Target, an alpha/beta fold hydrolase from Bacteroidota (possibly a single domain): MKEYLFQLPDPFPLENGEVLAGAHVAYRTWGQLNAARDNVVWVCHALTANADVLDWWPGLFGEGYFFDPADWFIVCANILGSCYGSTCPLDVDPATGLGRFQDFPLLTIRDLVAAHDALRQELGLRYVHTLIGGSLGGQQALEWAVSQPKAFGHLVVIATSACCPPREPPMSVCT

Starting antibody Fv: VH: QVQLQQSGADLVRPGASVKLSCTASGFSVTDYMMHWVKQRPEQGLEWIGRILTKSGEIKYAPKFQDKATLTADTSSNTAYLQLSSLTSEDTAVYYCGRGSNLDSWGQGTTLTVSS VL: DIVMTQSQKLMSTSVGDRVSITCKASQIIKDKVAWYQQKPGQSPKPLIYLGRFFATGVPDRFTGSGSGTDFTLTINNVQSDDLADYFCLQIYSLPLTFGAGTKLELK

This is the structural model for those sequences.
């Protein structure tokens, strides 16, 4: 299982005028991009989830399920500010060499979108067939689709939980 | 395609100064901090410093604070390392590197300081 | 300054072996270690970031592990192309500091 690291543009500009120095995004992929480059599924995970979408969403993603890696190129990146590998408040600020805690800037949904859009461009994914997310990930997916309407074919927003097993209610806790 | 192309090997006399270049392609130097690293066989890899090319903010390792000067030219997409008052201790290979994780390295510039 | 110690300067191995290269920090640095491969006459090539994340194009047989002070680069099923010098780098605080390196050679 391969987890990659994408180094964001540095310094990374934020909506409030502040910047993040040395910022990065951790992400995972499954499957292969097809020749038409039209089989991309991008998953925006919930705040309490991580980028290992095949582990927490097996009813929707996985061999034999709707988003099977045999047919789809699946991308899931950790949200900026979460401590699952992307830059977060516990990181050391490379400009000062100190922990970021009190100095970590407030991030908006647009900042989260900008970080993952930079990754999408780095991966050369001009078109994403399906953008899917729930909870905070749903807010990110919606903002992204609005800001880049030609980049996404389909938008799926799940209101409560994106990590439920197939036989459990959609609102069950997947934290 | 991210690439860092460094200037060619140089042979200089003690006491002179030299300016080494590192030209980026596939990204803008304004988007990433740029590092410089010195390599000698017995001393290994030594971090010289880094520049945040957009703001011009620079940090040096204490050992290089009076030896090295980092600059950048955003119009040519090039970072520079200037070394002053050269001695035989400055004979080394010098690398530029991109970003906090040094995720891309130039090919290196061999500097020889010889009388 | 944080000292990164690679206690084995030279390791001898055979093709197909499993090799572990270690790096110890002089203080806790969380997961802020990168690993690089360098062959003669070449620049360092990134392998692992933040202790465990893959650099682009790195074979699955390379893995990074550890946090705190003790870090390991493991090479499974060593290939002849893997014979090189290996360096750790801490990116926890300035100045950035490298380990002295471990040379991997064929028995």
């Amino acid at each position: 299982m391969k987890e990659y690291l994408f180094q964001l543009p540095d310094p990374f500009p934020l909506e409030n005028g502040e910047v993040l120095a040395g910022a990065h995004v951790a992400y995972r992929t499954w499957g292969q991009l097809n020749a038409a480059r039209d089989n991309v599924v991008w998953v925006c995970h919930a705040l309490t989830a991580n980028a290992d979408v095949l582990d927490w969403w097996p009813g929707l993603f996985g061999e034999g399920y709707f988003f099977d890696p045999a047919d789809w190129f699946i991308v899931c990146a950790n949200i900026l500010g979460s401590c699952y590998g992307s830059t977060c408040p516990l990181d050391v600020d490379p400009a000062t060499g100190l922990g970021r805690f009190q100095d970590f800037p407030l991030l908006t949904i647009r900042d989260l979108v900008a970080a993952h859009d930079a990754l999408r461009q780095e991966l050369g994914l001009r078109y994403v067939h399906t953008l899917i997310g729930g909870s905070l990930g749903g807010q990110q997916a919606l903002e992204w689709a609005v800001s880049q309407p030609k980049a996404f074919g389909h938008l799926v927003v799940i209101a409560t939980s994106a990590c439920c097993p197939p036989r459990e209610p959609p609102m069950s806790v997947c934290t | 395609q991210v690439q860092l192309q460094q200037s060619g090997a140089d042979l200089v006399r003690p006491g002179a100064s030299v300016k080494l270049s590192c030209t980026a392609s596939g990204f803008s130097v304004t988007d990433y901090m740029m590092h410089w690293v010195k390599q000698r066989p017995e001393q290994g890899l030594e971090w010289i410093g880094r520049i945040l090319t957009k703001s011009g903010e620079i940090k040096y390792a204490p050992k290089f604070q009076d030896k090295a000067t980092l600059t950048a030219d955003t119009s040519s997409n090039t970072a520079y390392l200037q070394l002053s008052s050269l001695t035989s201790e400055d004979t080394a290979v010098y690398y530029c590197g991109r970003g906090s994780n040094l995720d891309s390295w130039g090919q290196g510039t061999t500097l020889t300081v010889s009388s | 300054d944080i000292v990164m110690t690679q206690s084995q300067k030279l390791m001898s191995t055979s093709v197909g072996d499993r090799v572990s290269i270690t790096c110890k920090a002089s203080q806790i640095i969380k997961d802020k270690v990168a690993w690089y491969q360098q062959k003669p006459g070449q620049s360092p090539k990134p392998l692992i970031y933040l202790g465990r994340f893959f650099a682009t194009g790195v074979p699955d047989r390379f893995t990074g592990s550890g946090s705190g002070t003790d870090f390991t680069l493991t090479i499974n099923n060593v290939q002849s192309d893997d014979l090189a010098d290996y360096f750790c780098l801490q990116i926890y605080s300035l100045p950035l500091t490298f380990g002295a390196g471990t040379k991997l050679e064929l028995k």

The site centers on the target's N-terminal stretch, Lys2 to Asp10. VL meets Lys2 to Leu5 and nearby His24, Ala26 and Gly85, while VH meets Gln7 to Asp10. Numbering is sequential along each chain, and residues without a VH or VL label belong to the target. All structures and binding outcomes here are computed, with no measured affinities behind them. Each mutant is compared with its parent, the best design so far.

## Mutant 1

What does VL Phe54Met do? Predicted binding is sharply reduced. In the parent, this CDR-L2 phenylalanine packs against Lys2 and Tyr4 while its backbone hydrogen-bonds to that of Glu3. With methionine, no reliable complex emerges. A flexible chain probably supports this pairing less well than a flat ring.

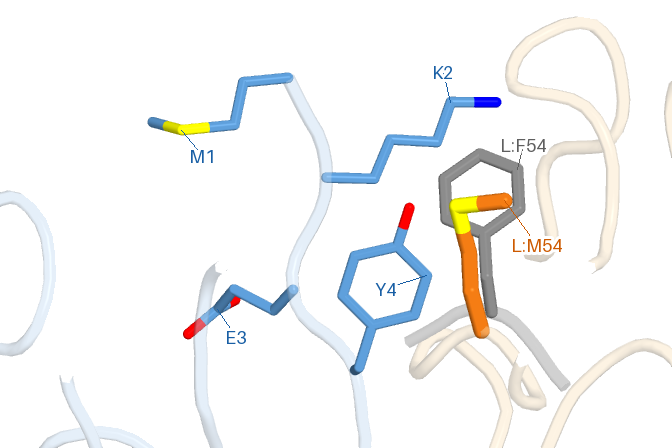
VL Phe54Met beside Lys2, Glu3 and Tyr4, with the old side chain gray, the new one orange and target residues blue. The close-ups each come from a single predicted structure, whose polar contacts are dashed; a bond that most other predictions lack is treated as absent in the text.

## Mutant 2

How does VL Phe54Met fare alongside VL Asp31Asn? The predicted loss is again large, and the binding mode is uncertain. VL Asp31, in CDR-L1, has no lasting target contact, and removing its charge does not make up for the missing ring.

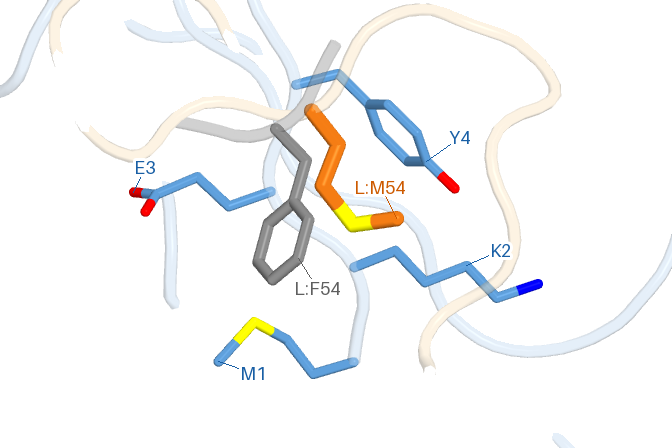
VL Phe54Met with Met1, Lys2, Glu3 and Tyr4.

## Mutant 3

What follows from VH Arg50Trp with VL Phe53Glu? The modelled interaction gets much weaker, leaving no dependable pose. VH Arg50 has no steady contact, but VL Phe53 lies against Glu3, Tyr4, Leu5, Ala26 and Gly85. Glutamate would bring negative charge onto a largely nonpolar patch beside Glu3, though either mutation could be responsible.

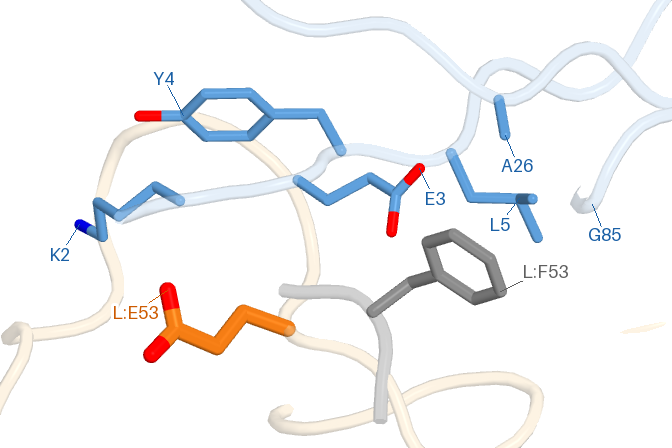
VL Phe53Glu, overlaid on the parent's pose, near Glu3, Tyr4, Leu5, Ala26 and Gly85.

## Mutant 4

What about VH Arg50Leu alone? It is inferior by the score and cannot be placed confidently. Contacts do not explain this, since the CDR-H2 arginine makes no steady ones. It may help organize the antibody's own loops.

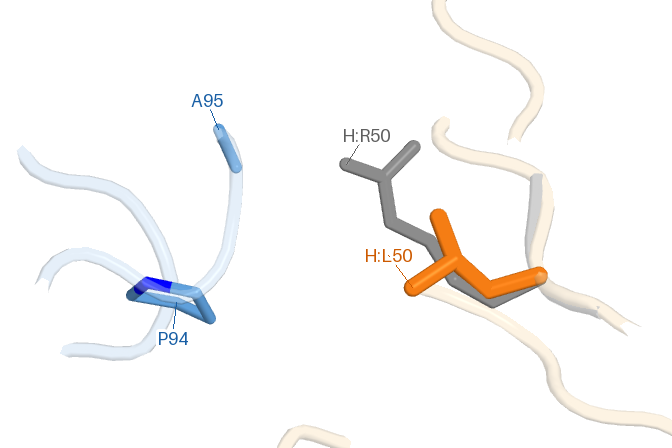
VH Arg50Leu, overlaid on the parent's pose, with Pro94 and Ala95.

## Mutant 5

How does VH Gly99Ser compare? Predicted binding is essentially unchanged. In CDR-H3, glycine only grazes Gln7, whereas serine packs against it. However, the backbones of VH Ser100 and VH Asn101 stop hydrogen-bonding to Gln7, so the changes may cancel. The parent stays.

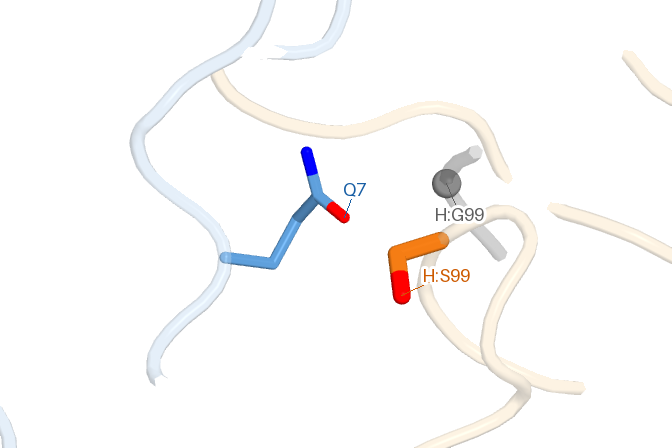
VH Gly99Ser beside Gln7.

## Mutant 6

What is the effect of VH Arg98Gln? A large predicted loss follows, with no convincing pose. This CDR-H3 arginine makes only glancing contact with Gln7, too little to explain the result. Its charge or its support of the loop may matter.

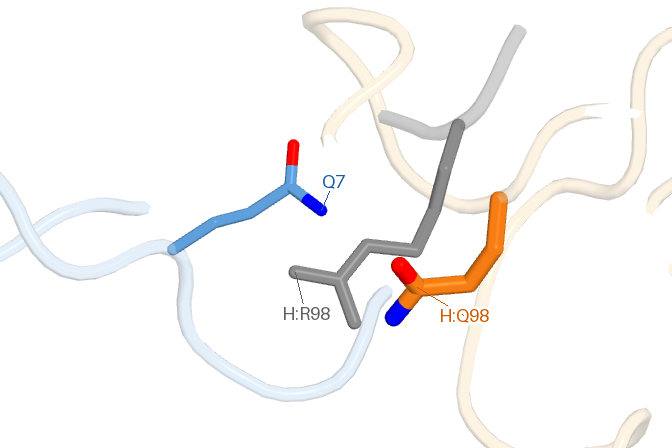
VH Arg98Gln near Gln7.

## Mutant 7

Where does VH Leu52Asn lead? Predicted binding is improved, and this mutant becomes the parent. The CDR-H2 leucine brushes Asp10, while asparagine makes no steady contact, and the backbone hydrogen bonds from VH Ser100 and VH Asn101 to Gln7 disappear. These contacts do not account for the gain, though a small polar residue may suit a position near an aspartate.

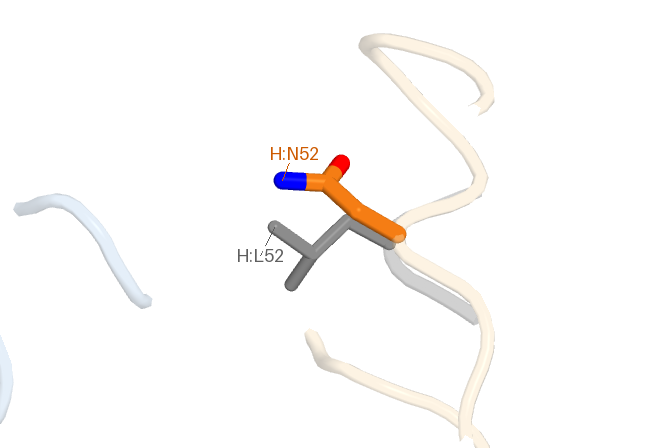
VH Leu52Asn, with the old binder overlaid on the new pose and no target residue near enough to draw.

## Mutant 8

How does VL Phe54Leu perform? It is far inferior by the score. The pose that held phenylalanine against Lys2 and Tyr4 is no longer reliably found. Leucine is hydrophobic too, so the ring's shape seems to count.

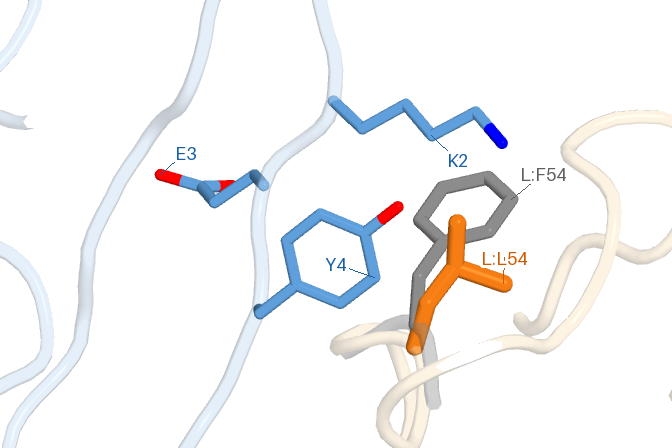
VL Phe54Leu with Lys2, Glu3 and Tyr4.

## Mutant 9

What happens when VL Phe53Asp accompanies VL Phe54Leu? Predicted binding falls steeply, and the model settles on no trustworthy complex. Both rings covering the Lys2 to Leu5 stretch are gone. Aspartate near Glu3 looks unfavorable, but the leucine alone already causes a large loss.

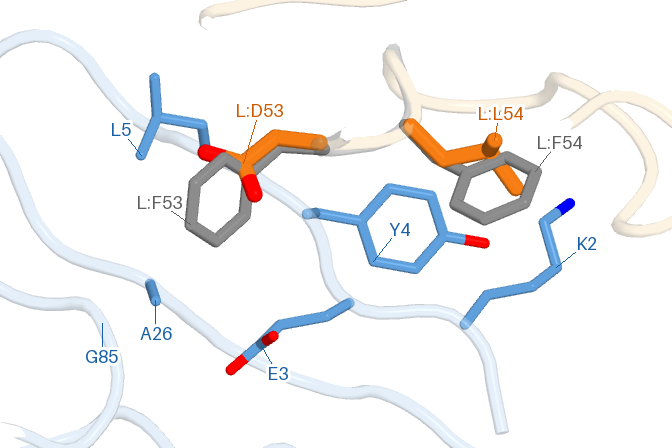
VL Phe53Asp and VL Phe54Leu, overlaid on the parent's pose, along Lys2 to Leu5, Ala26 and Gly85.

## Mutant 10

What comes of VH Asp103Glu with VL Phe54Trp? The modelled interaction gets weaker. Tryptophan preserves the Lys2 and Tyr4 packing and the Glu3 backbone bond. In CDR-H3, the aspartate sits near the like-charged Glu122, while its replacement just grazes Gln7. These contacts reveal no clear cause, and neither mutation is tested alone.

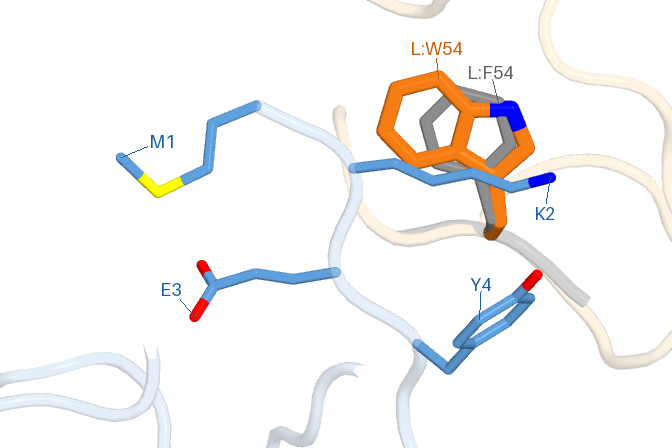
VL Phe54Trp beside Met1, Lys2, Glu3 and Tyr4.

## Mutant 11

How does VH Tyr32Asn fare? It brings a large predicted loss and an unresolved binding mode. The CDR-H1 tyrosine packs against Gln7, Leu8 and Pro9 and hydrogen-bonds to the Gln7 backbone. Asparagine can also form hydrogen bonds, but probably lacks the reach and surface to fill this space.

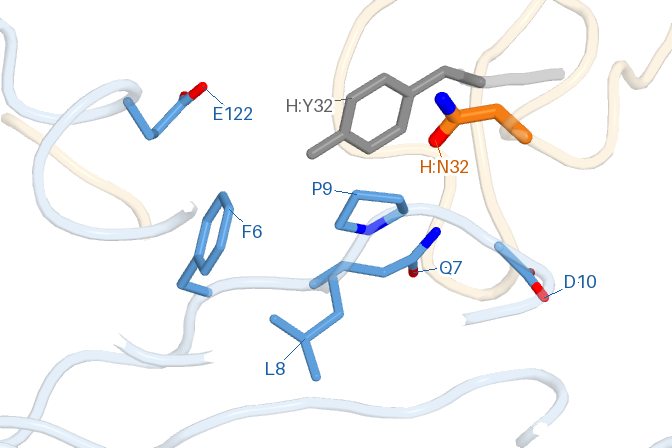
VH Tyr32Asn with Phe6 to Asp10 and Glu122.

## Mutant 12

What do VH Met33Pro and VL Lys32Glu do together? The modelled interaction gets stronger, and both are carried forward. Proline packs against Asp10, where methionine had no steady contact, and VH Lys54 now rests on Pro11. VL position 32 lacks steady contacts before and after. Proline may steady CDR-H1, but its contribution cannot be separated from the charge reversal.

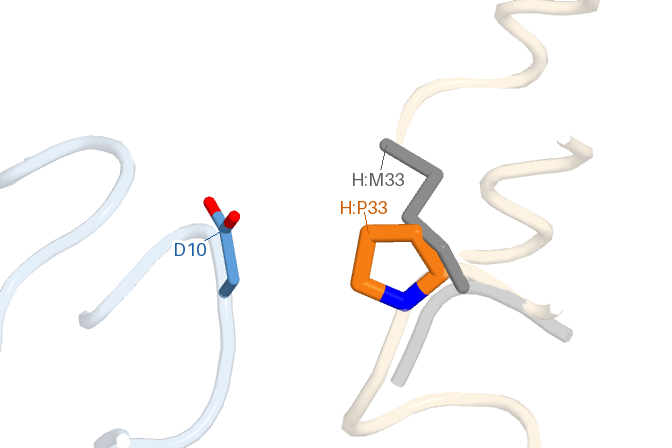
VH Met33Pro beside Asp10.

## Mutant 13

What results from VH Tyr32Trp with VH Ser55Ala? The pair is superior by the score and gives the new parent. Tryptophan keeps the Leu8 and Pro9 packing, trades packing on Gln7 for Phe6, and hydrogen-bonds to the backbone of Leu8 as well as Gln7. In CDR-H2, alanine lightly touches Pro11, where serine had no steady contact. The larger ring plausibly fits this hydrophobic stretch better, although the gain belongs to the pair.

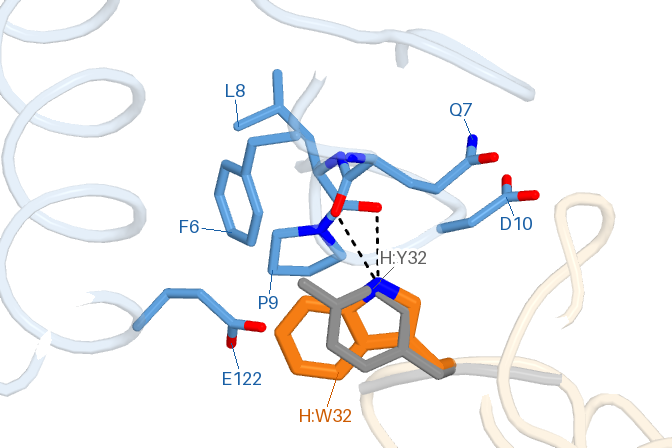
VH Tyr32Trp with Phe6 to Asp10 and Glu122.

## Mutant 14

How does VH Trp32Tyr combine with VL Phe54Met? Predicted binding is reduced. Tyrosine gives up the Phe6 packing and the Leu8 hydrogen bond. Methionine retains its Tyr4 and Glu3 contacts but loses Lys2, as does the backbone of VL Val58. Both changes may contribute.

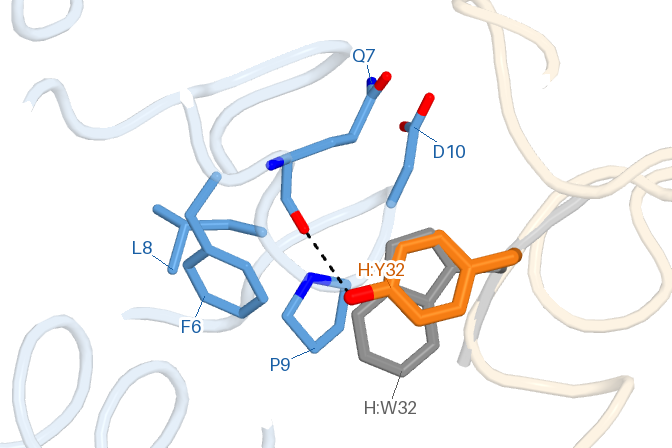
VH Trp32Tyr alongside Phe6, Gln7, Leu8, Pro9 and Asp10.

## Mutant 15

What does VL Phe54Ile do? The mutant is far inferior by the score. Isoleucine keeps phenylalanine's contacts with Lys2, Glu3 and Tyr4, but the backbone hydrogen bond from VL Val58 to Lys2 is lost. A branched side chain may touch the same residues while fitting them less well.

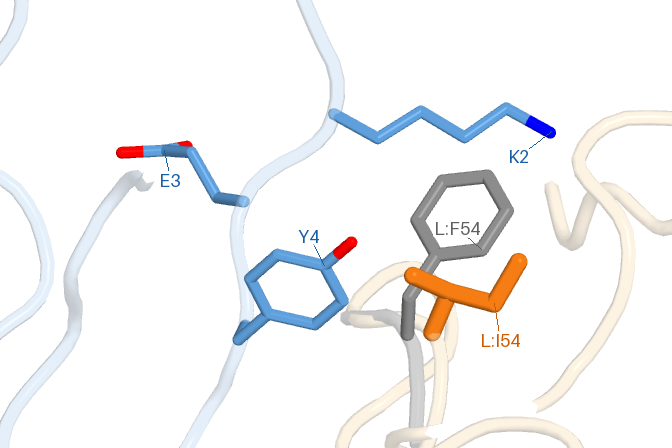
VL Phe54Ile with Lys2, Glu3 and Tyr4.

## Mutant 16

How do VL Phe53Tyr and VL Phe54Tyr compare? Predicted binding is about the same, so the parent stays. Both tyrosines reproduce the phenylalanines' contacts along Lys2 to Leu5 and at Ala26. The rings appear to do the work, with the hydroxyls tolerated.

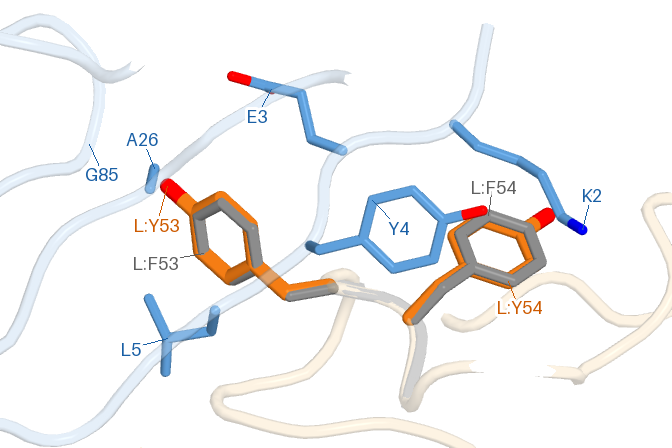
VL Phe53Tyr and VL Phe54Tyr along Lys2 to Leu5, Ala26 and Gly85.

## The resulting design

The best design overall is mutant 13: VH: QVQLQQSGADLVRPGASVKLSCTASGFSVTDWPMHWVKQRPEQGLEWIGRINTKAGEIKYAPKFQDKATLTADTSSNTAYLQLSSLTSEDTAVYYCGRGSNLDSWGQGTTLTVSS VL: DIVMTQSQKLMSTSVGDRVSITCKASQIIKDEVAWYQQKPGQSPKPLIYLGRFFATGVPDRFTGSGSGTDFTLTINNVQSDDLADYFCLQIYSLPLTFGAGTKLELK

It carries VH Tyr32Trp, Met33Pro, Leu52Asn and Ser55Ala, plus VL Lys32Glu. Its predicted binding is much improved over the start, with moderate confidence in the interface. In this model, VH Asn52 hydrogen-bonds to the Asp10 backbone and VH Arg98 forms a salt bridge with Glu122.

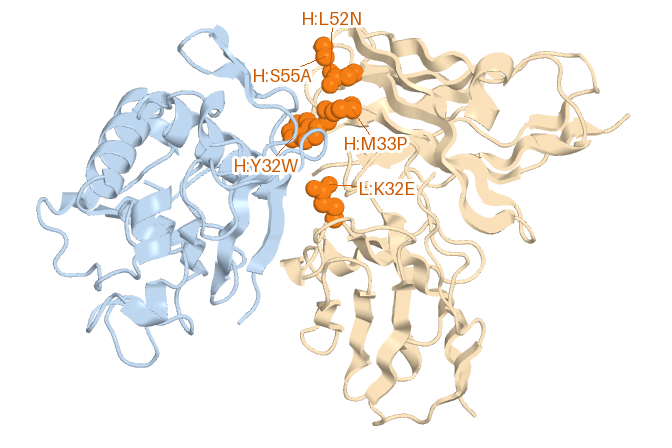
The final complex, with the target pale blue, the binder pale orange and side chains that differ from the start as orange spheres.

The predictions favor aromatic rings along the target's N-terminal stretch. VL positions 53 and 54 suit phenylalanine or tyrosine, covering Lys2 to Leu5. They are flanked by salt bridges from VL Arg52 to Glu3 and VL Asp60 to Lys2, which go untested. VH position 32 favors a large ring that also hydrogen-bonds to the target backbone, with tryptophan in the best design. Near Asp10, asparagine is preferred to leucine at VH position 52, and proline at VH position 33 is supported as part of a pair.

The predictions argue against methionine, leucine or isoleucine at VL position 54, asparagine at VH position 32, and the tested replacements of VH Arg50 and VH Arg98. Acidic residues at VL position 53 also look risky, though they appear only alongside other mutations.